# Shaping a minibinder for an RDL2-related sulfurtransferase

The surface this binder covers has two parts: a helix near the target's N-terminus, where hydrophobic side chains lie among basic ones, and a neighboring patch of loops and helices. The target is a protein related to mitochondrial thiosulfate sulfurtransferase RDL2 from Saccharomycodes ludwigii.

Target sequence: MFTPKTIFKSSSQIKNSVLKLRLYTTNSNNNIKIPMAPTEYTFEKISKLIAHPHPGQVLVDVREPSELKNSGTIPGSLNIPYKSAPGSLNLPENEFKDLYSFDKPSKTNELIFYCAAGLRAKAAAELAQSFGYNKIGVYPGSMNEWLAKSGKIEKV

Starting minibinder, 81 residues: MSELERFAEEVVEAVLQLFVNFPFMSEEKKEEVIRATVKGVRLLAKKGISAEEFKRRMLEMAPGEEDVIPEGFEELVKALQ

Structure prediction before any mutation:
């Protein structure tokens, strides 16, 4: 007969499990030491960026293409889907160009990642750092905040 | 925000962030993540945050990113009840 697992353990075992979660979060995020923490962007900073674009700053929407079709995207964004194509920024430039309608961003660019709620963006930022992109930003509020604050939308 | 609510938020967020990267982990790391998640869910359940409430908080924290939650999580939550 199969029995259910014991539901509760001692307080110290439970605290150790939470500490283990935190350790794995840190290790999962960086088997390679990240040189700098990503720059956190606010709604206001993203709004300023789209109003005054700089060629060295690239907005990257890491949502899947169907999400962009449903909600639109932030104006000027490149779409590099994290879930379906997480290795895109590690592709040779010719292979990247074959998959996308745009050139692979230069490693001298700042890449500013966002998604729906910020989770995929944080993962994509860490992955991009492992591929040699040293200038990394994240917009944690992402499309959920952008839509809630009536940010401008580019239809896809 | 109470100490319990802040703690719960930290645990839920940590689990969500691990789930985003879950497909890219080794099988050994996946097993460790599952075990740690189960212990976190049970800890919060003892403190009055049920496994169903844990799932609901994950969904509230990640609108539009619900697919990062592994398919087996709901069955795991039910087994912990």
């Amino acid at each position: 007969m199969f029995t259910p697992k014991t539901i509760f353990k001692s307080s110290s075992q439970i605290k150790n499990s939470v500490l283990k979660l935190r350790l794995y979060t840190t290790n999962s995020n960086n088997n390679i030491k990240i040189p700098m923490a990503p720059t956190e962007y606010t709604f206001e900073k993203i709004s300023k960026l789209i109003a005054h674009p700089h060629p060295g700053q690239v907005l990257v929407d890491v949502r899947e293409p169907s999400e962009l079709k449903n909600s639109g995207t932030i104006p000027g964004s490149l779409n590099i889907p994290y879930k379906s194509a997480p290795g895109s920024l590690n592709l040779p430039e010719n292979e990247f160009k074959d998959l996308y309608s745009f050139d692979k961003p230069s490693k001298t660019n700042e890449l500013i990642f966002y998604c729906a709620a910020g989770l995929r963006a944080k993962a994509a930022a860490e992955l991009a750092q492992s591929f040699g992109y040293n200038k990394i930003g994240v917009y944690p509020g992402s499309m959920n905040e952008w839509l809630a604050k009536s940010g401008k939308i580019e239809k896809v | 925000m109470s100490e319990l609510e802040r703690f719960a938020e930290e645990v839920v967020e940590a689990v969500l962030q691990l789930f985003v990267n879950f497909p890219f982990m080794s099988e050994e790391k996946k097993e460790e993540v599952i075990r740690a998640t189960v212990k976190g869910v049970r800890l919060l359940a003892k403190k009055g945050i049920s496994a169903e409430e844990f799932k609901r908080r994950m969904l509230e924290m990640a609108p539009g990113e619900e697919d990062v939650i592994p398919e087996g999580f709901e069955e795991l939550v039910k087994a912990l009840q």

All structures and binding outcomes here are computed predictions, not measurements. Each step alters the incumbent, the best design so far, which is replaced only when a variant improves on it.

## Step 1: E10K

What does reversing a charge in helix 1 with E10K do? It brings a predicted loss. The binder's Glu10 forms a salt bridge with target Arg22, which lysine would probably repel, although the variant cannot be placed reliably.

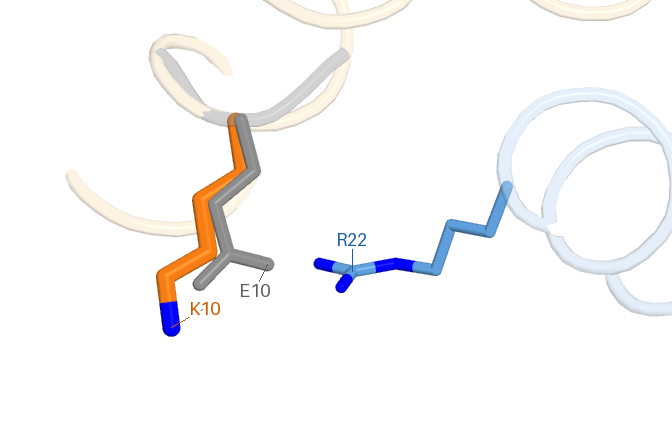
E10K overlaid on the earlier pose, with the old side chain gray, the new one orange and target Arg22 blue. In every panel, a dashed line is a polar contact in that particular model; some don't hold up in repeat predictions, and the text doesn't count them.

## Step 2: V15T/L16Y/R42I

How does V15T/L16Y/R42I fare? It is expected to be a weaker binder. The binder's Val15 and Leu16 rest against target Leu21 and Leu119 respectively, while its Arg42 has no steady partner. Added polarity or bulk may disturb those hydrophobic contacts, but no dependable pose emerges.

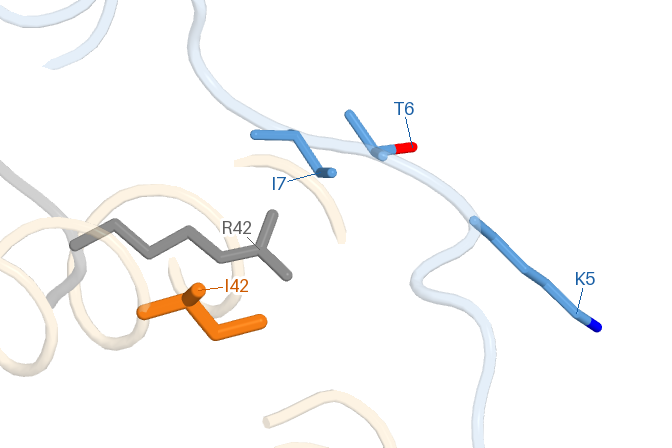
R42I with target Lys5, Thr6 and Ile7.

## Step 3: L18E

What happens when L18E adds an acid to helix 1? The substitution is predicted to be damaging. The original leucine nestles against target Leu21, Tyr24 and Thr25, where burying a charge would probably be costly. Where the variant sits is uncertain.

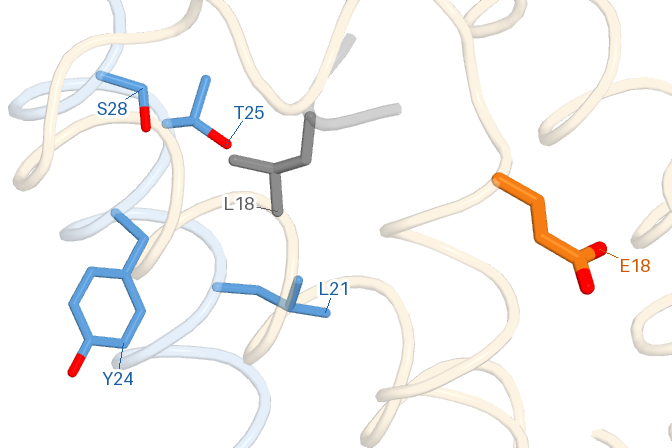
L18E on the earlier pose, with target Leu21, Tyr24, Thr25 and Ser28.

## Step 4: F7L/L16R/R42D

Does F7L/L16R/R42D help or hurt? The result is a predicted loss, with no trustworthy pose. The binder's Phe7 and Leu16 originally meet target Val18 and Leu119. Arginine seems a poor partner for a leucine, but its effect is not isolated.

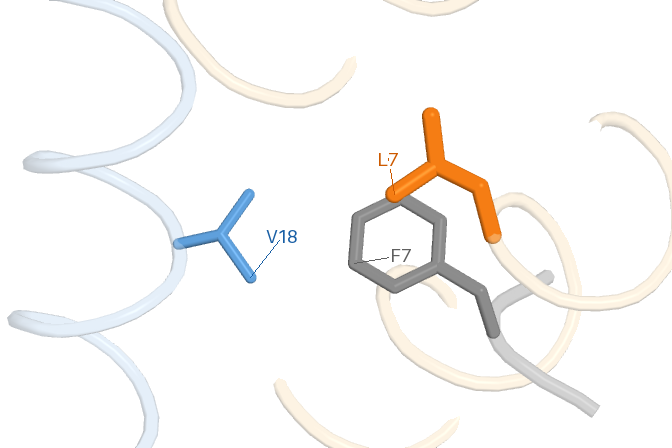
F7L with target Val18.

## Step 5: V11I/E13D/M61K

What comes of V11I/E13D/M61K? It yields a predicted gain and becomes the incumbent. The larger Ile11 keeps valine's contact with target Val18 and also reaches target Leu21. The shorter Asp13 gives up a salt bridge to target Lys122, and Lys61, in helix 3, only grazes the target. Fuller hydrophobic packing is a plausible cause, though no single substitution can take the credit.

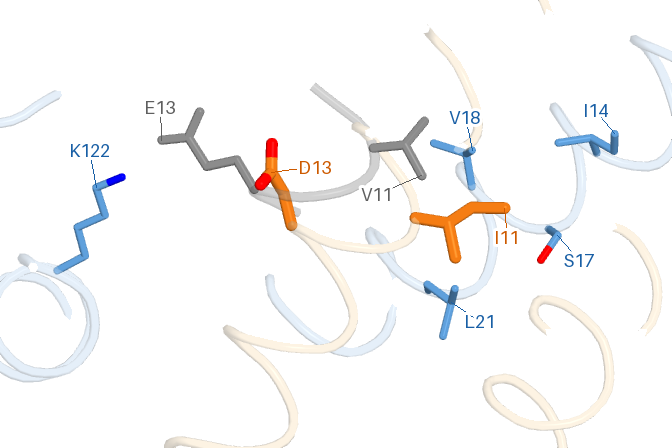
V11I and E13D with target Val18, Leu21 and Lys122.

## Step 6: I11L

Does moving a side-chain branch with I11L matter? It is predicted to be tolerated, and isoleucine stays. Leucine holds target Val18 but not Leu21, which the binder's Ala36 now touches, perhaps compensating. The salt bridge to target Arg22 also disappears.

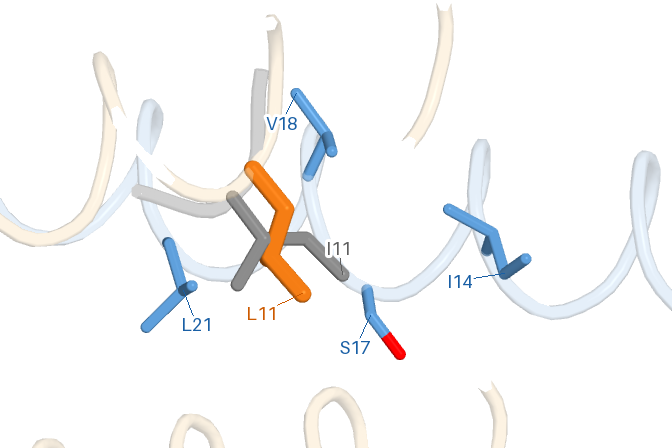
I11L with target Ile14, Ser17, Val18 and Leu21.

## Step 7: P63K

What follows when P63K replaces a loop proline? A large predicted gain makes this the incumbent. Both residues hydrogen-bond to target Asn144 through their backbone. Elsewhere, the binder's Glu65 regains a hydrogen bond to the backbone of target Gly118, and its Glu32 bonds to target Tyr24. Removing proline's rigid ring may let the loop settle more favorably.

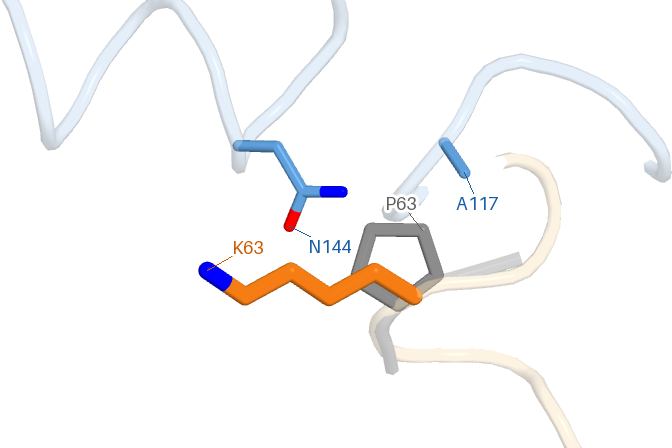
P63K with target Ala117 and Asn144.

## Step 8: L16I/Q17E/L18I

How does helix 1 take L16I/Q17E/L18I? A much weaker binder is expected. Ile16 still meets target Leu119. Glu17 trades glutamine's hydrogen bond to that residue's backbone for salt bridges with target Arg22 and Lys122, and Ile18 loses target Thr25. The new charge pairs apparently cannot offset the other changes, which include β-branched residues less suited to a helix.

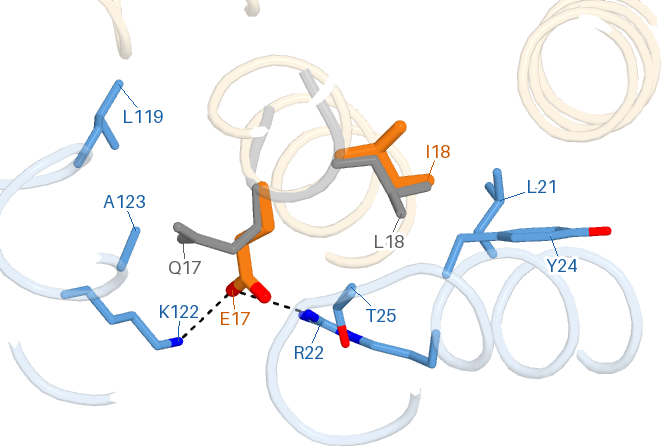
Q17E and L18I with target Leu21, Arg22, Thr25, Leu119 and Lys122.

## Step 9: L4R

What does L4R do near the binder's N-terminus? Predicted binding is about unchanged, so the incumbent stands. The pose shifts, but neither side chain steadily touches the target, which may explain the indifference.

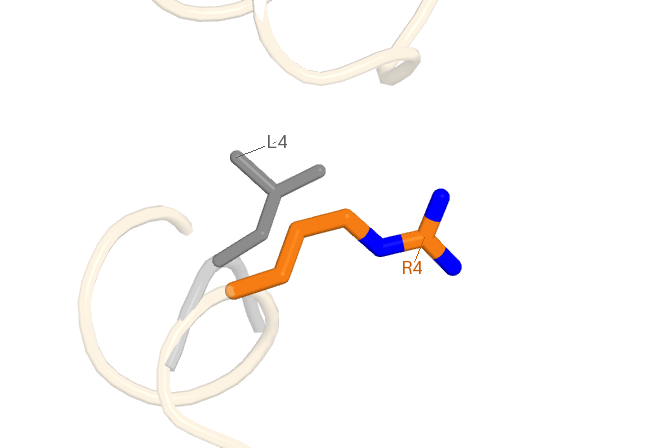
L4R, with the old binder laid onto the new pose.

## Step 10: V33E

How does V33E play out in helix 2? It gives a predicted loss. Valine lies against target Tyr24, whereas glutamate meets target Leu21 in a shifted pose, and the binder's Ala14, Val15 and Leu18 all lose packing. A charge seems to unsettle this hydrophobic cluster.

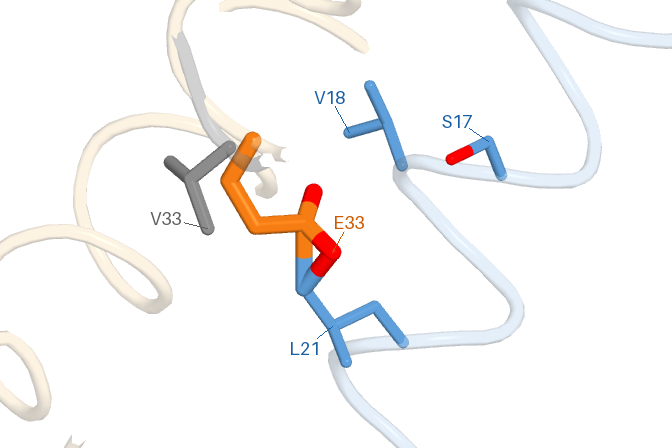
V33E with target Ser17, Val18 and Leu21, the old binder laid onto the new pose.

## Step 11: P70A

What is the effect of P70A in helix 4? It is predicted to be advantageous and is carried forward. Neither residue has a steady target contact, but the binder's Leu44, Glu65 and Val68 gain packing on target Ile14, Cys115 and Arg120 respectively, while some other contacts lapse. Alanine may act indirectly by regularizing the helix.

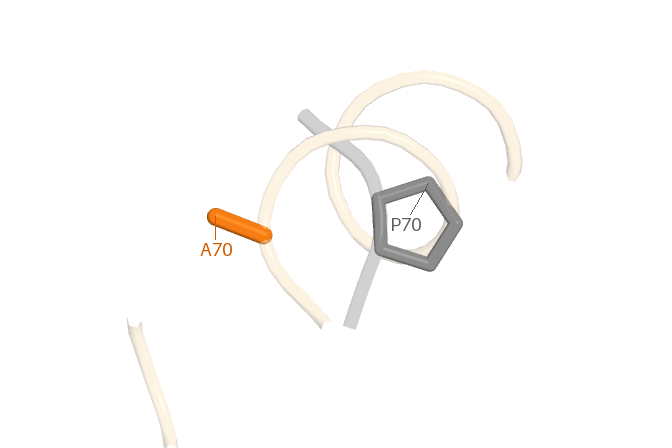
P70A, with no target residue near enough to draw.

## Step 12: E65D

Does shortening a loop acid with E65D make a difference? It causes a large predicted loss. Glutamate hydrogen-bonds to the backbone of target Ala116, Ala117, Gly118 and Arg120, and forms a salt bridge with that arginine. Aspartate keeps the bridge but bonds to the target backbone only at Leu119. Backbone amides can cradle a carboxylate, and aspartate seems too short to sit among them.

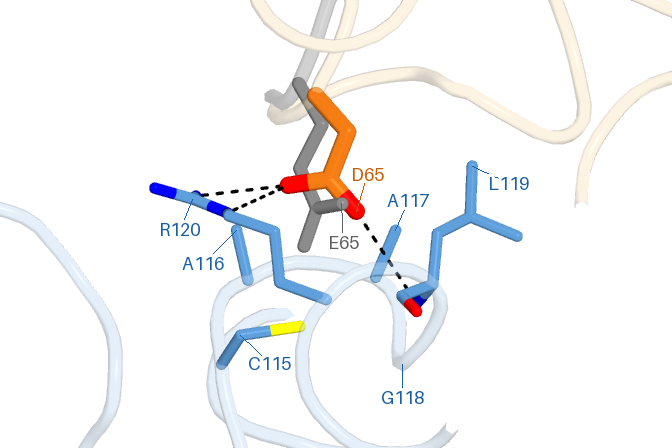
E65D with target Cys115 through Arg120.

## Step 13: L44D

Where does L44D in helix 2 lead? It is predicted to be severely damaging, and no reliable pose is found. Leucine covers target Ile14, a hydrophobic role that a short, charged side chain is unlikely to fill.

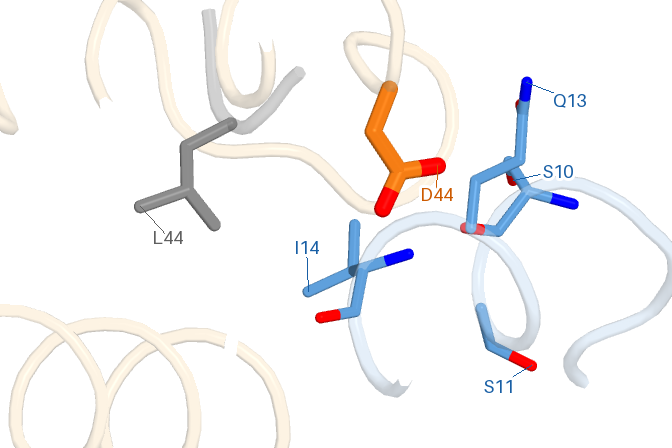
L44D on the earlier pose, with target Ser10, Ser11, Gln13 and Ile14.

## Step 14: E10Y

What if E10Y introduces an aromatic ring? Weaker binding is expected. Glutamate lies against target Val18 and pairs with target Arg22, while tyrosine finds no lasting contact. The pose moves, costing packing on target Ile14 and Leu21 as well.

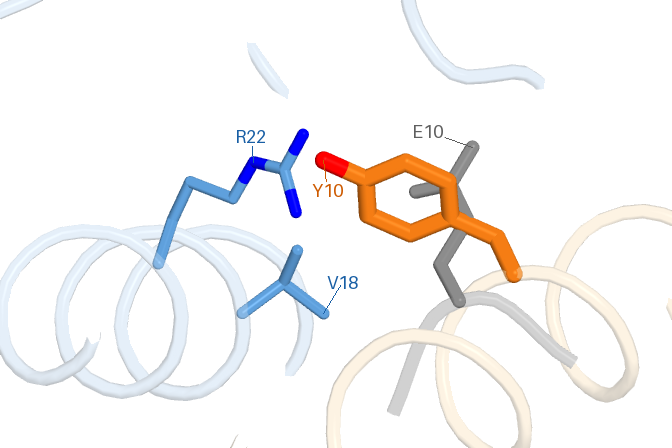
E10Y with target Val18 and Arg22.

## Step 15: G40Q

What does adding a side chain with G40Q achieve? The predicted effect is neutral, and glycine stays. Glycine only brushes target Ser17, while glutamine reaches target Leu21. That may be offset as the binder's Val15 leaves the same leucine and its Glu10 loses its salt bridge.

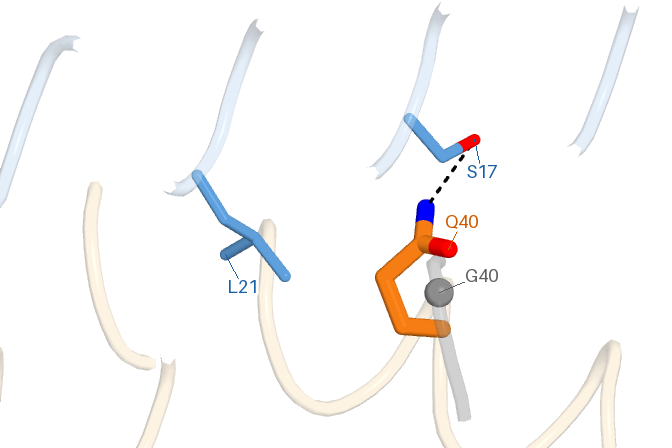
G40Q with target Ser17 and Leu21.

## Step 16: F7L

How does F7L behave alone? It is predicted to be tolerated, without displacing the incumbent. Leucine meets target Ile14 and Lys15 as phenylalanine does, suggesting that the ring is dispensable.

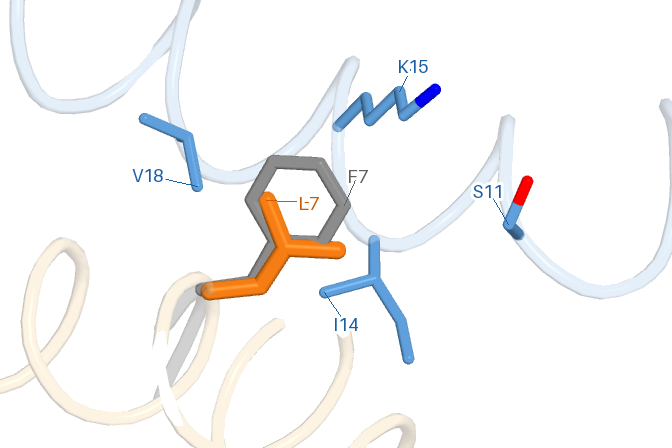
F7L with target Ser11, Ile14, Lys15 and Val18.

## Step 17: E10F

What about E10F? This is a predicted loss. Like tyrosine, phenylalanine gives up target Val18 and Arg22, and the binder shifts, shedding other helix 1 contacts. With lysine also disfavored, the position appears to suit an acid.

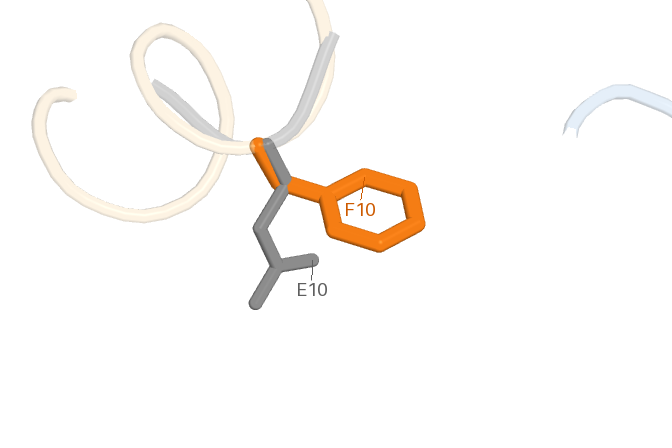
E10F, with the old binder laid onto the new pose.

## Step 18: F7E/A36E/K47R

What is the net effect of F7E/A36E/K47R? Predicted binding holds level, and the incumbent remains. Glu7 keeps target Ile14 and hydrogen-bonds to target Ser11, but leaves target Lys15. Glu36 adds a salt bridge to target Lys20, while Arg47 touches target Ser10 without lysine's hydrogen bond. These changes may cancel.

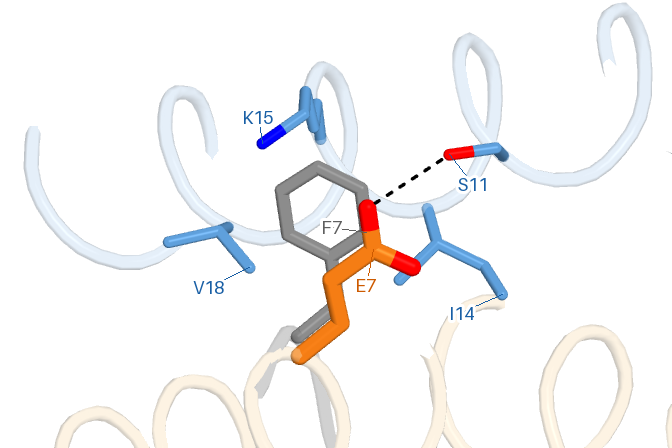
F7E with target Ser11, Ile14, Lys15 and Val18.

## Step 19: Q17E/K29M/E65R

How does Q17E/K29M/E65R compare? It is expected to be a far weaker binder, with no credible pose. In the incumbent, Gln17 hydrogen-bonds to target Glu126, Lys29 hardly reaches the target, and Glu65 pairs with target Arg120. Arginine at position 65 would probably be repelled, though Q17E may contribute too.

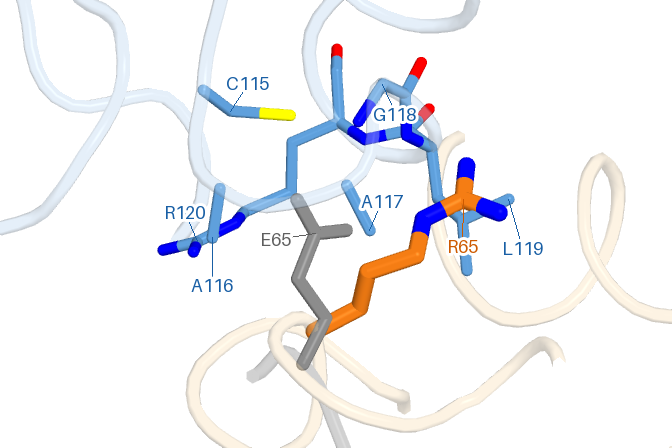
E65R on the earlier pose, with target Cys115 through Arg120.

## The resulting design

The best design is that of step 11, carrying V11I/E13D/M61K/P63K/P70A. It is expected to bind far more strongly than the start, and its interface is modelled with confidence.

Final sequence: MSELERFAEEIVDAVLQLFVNFPFMSEEKKEEVIRATVKGVRLLAKKGISAEEFKRRMLEKAKGEEDVIAEGFEELVKALQ

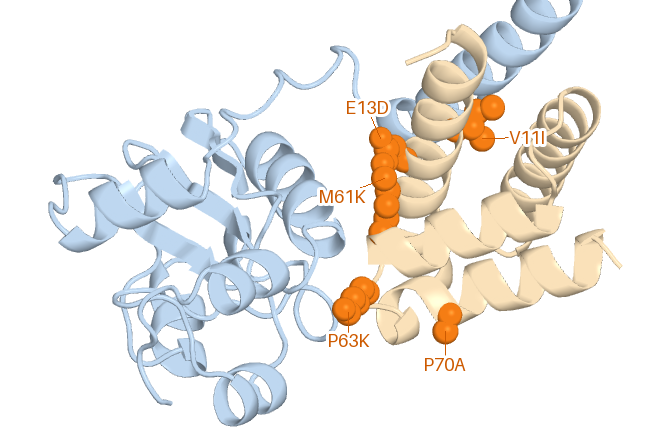
The final complex, with the target pale blue, the binder pale orange and side chains that differ from the start as orange spheres.

## What this target wants

The predictions favor glutamate at binder position 65, long enough to reach the backbone of target Ala116 to Gly118 while pairing with target Arg120. Nearby, they prefer lysine at binder position 63 and alanine at 70 to proline, probably for reasons of backbone shape.

Along the target's N-terminal helix, they favor hydrophobic side chains at binder positions 11, 15, 18, 33 and 44, covering target Ile14, Val18, Leu21 and Tyr24. Glutamate is preferred at binder position 10, although its salt bridge can lapse without a net cost. The binder's Leu16 and Gln17 seem worth keeping, on evidence from combined substitutions only, while positions 4, 7 and 40 allow some variation.

The changes predicted to be worth avoiding are acids at binder positions 18, 33 and 44, lysine or aromatic rings at 10, and shortening, or probably reversing the charge of, the glutamate at 65.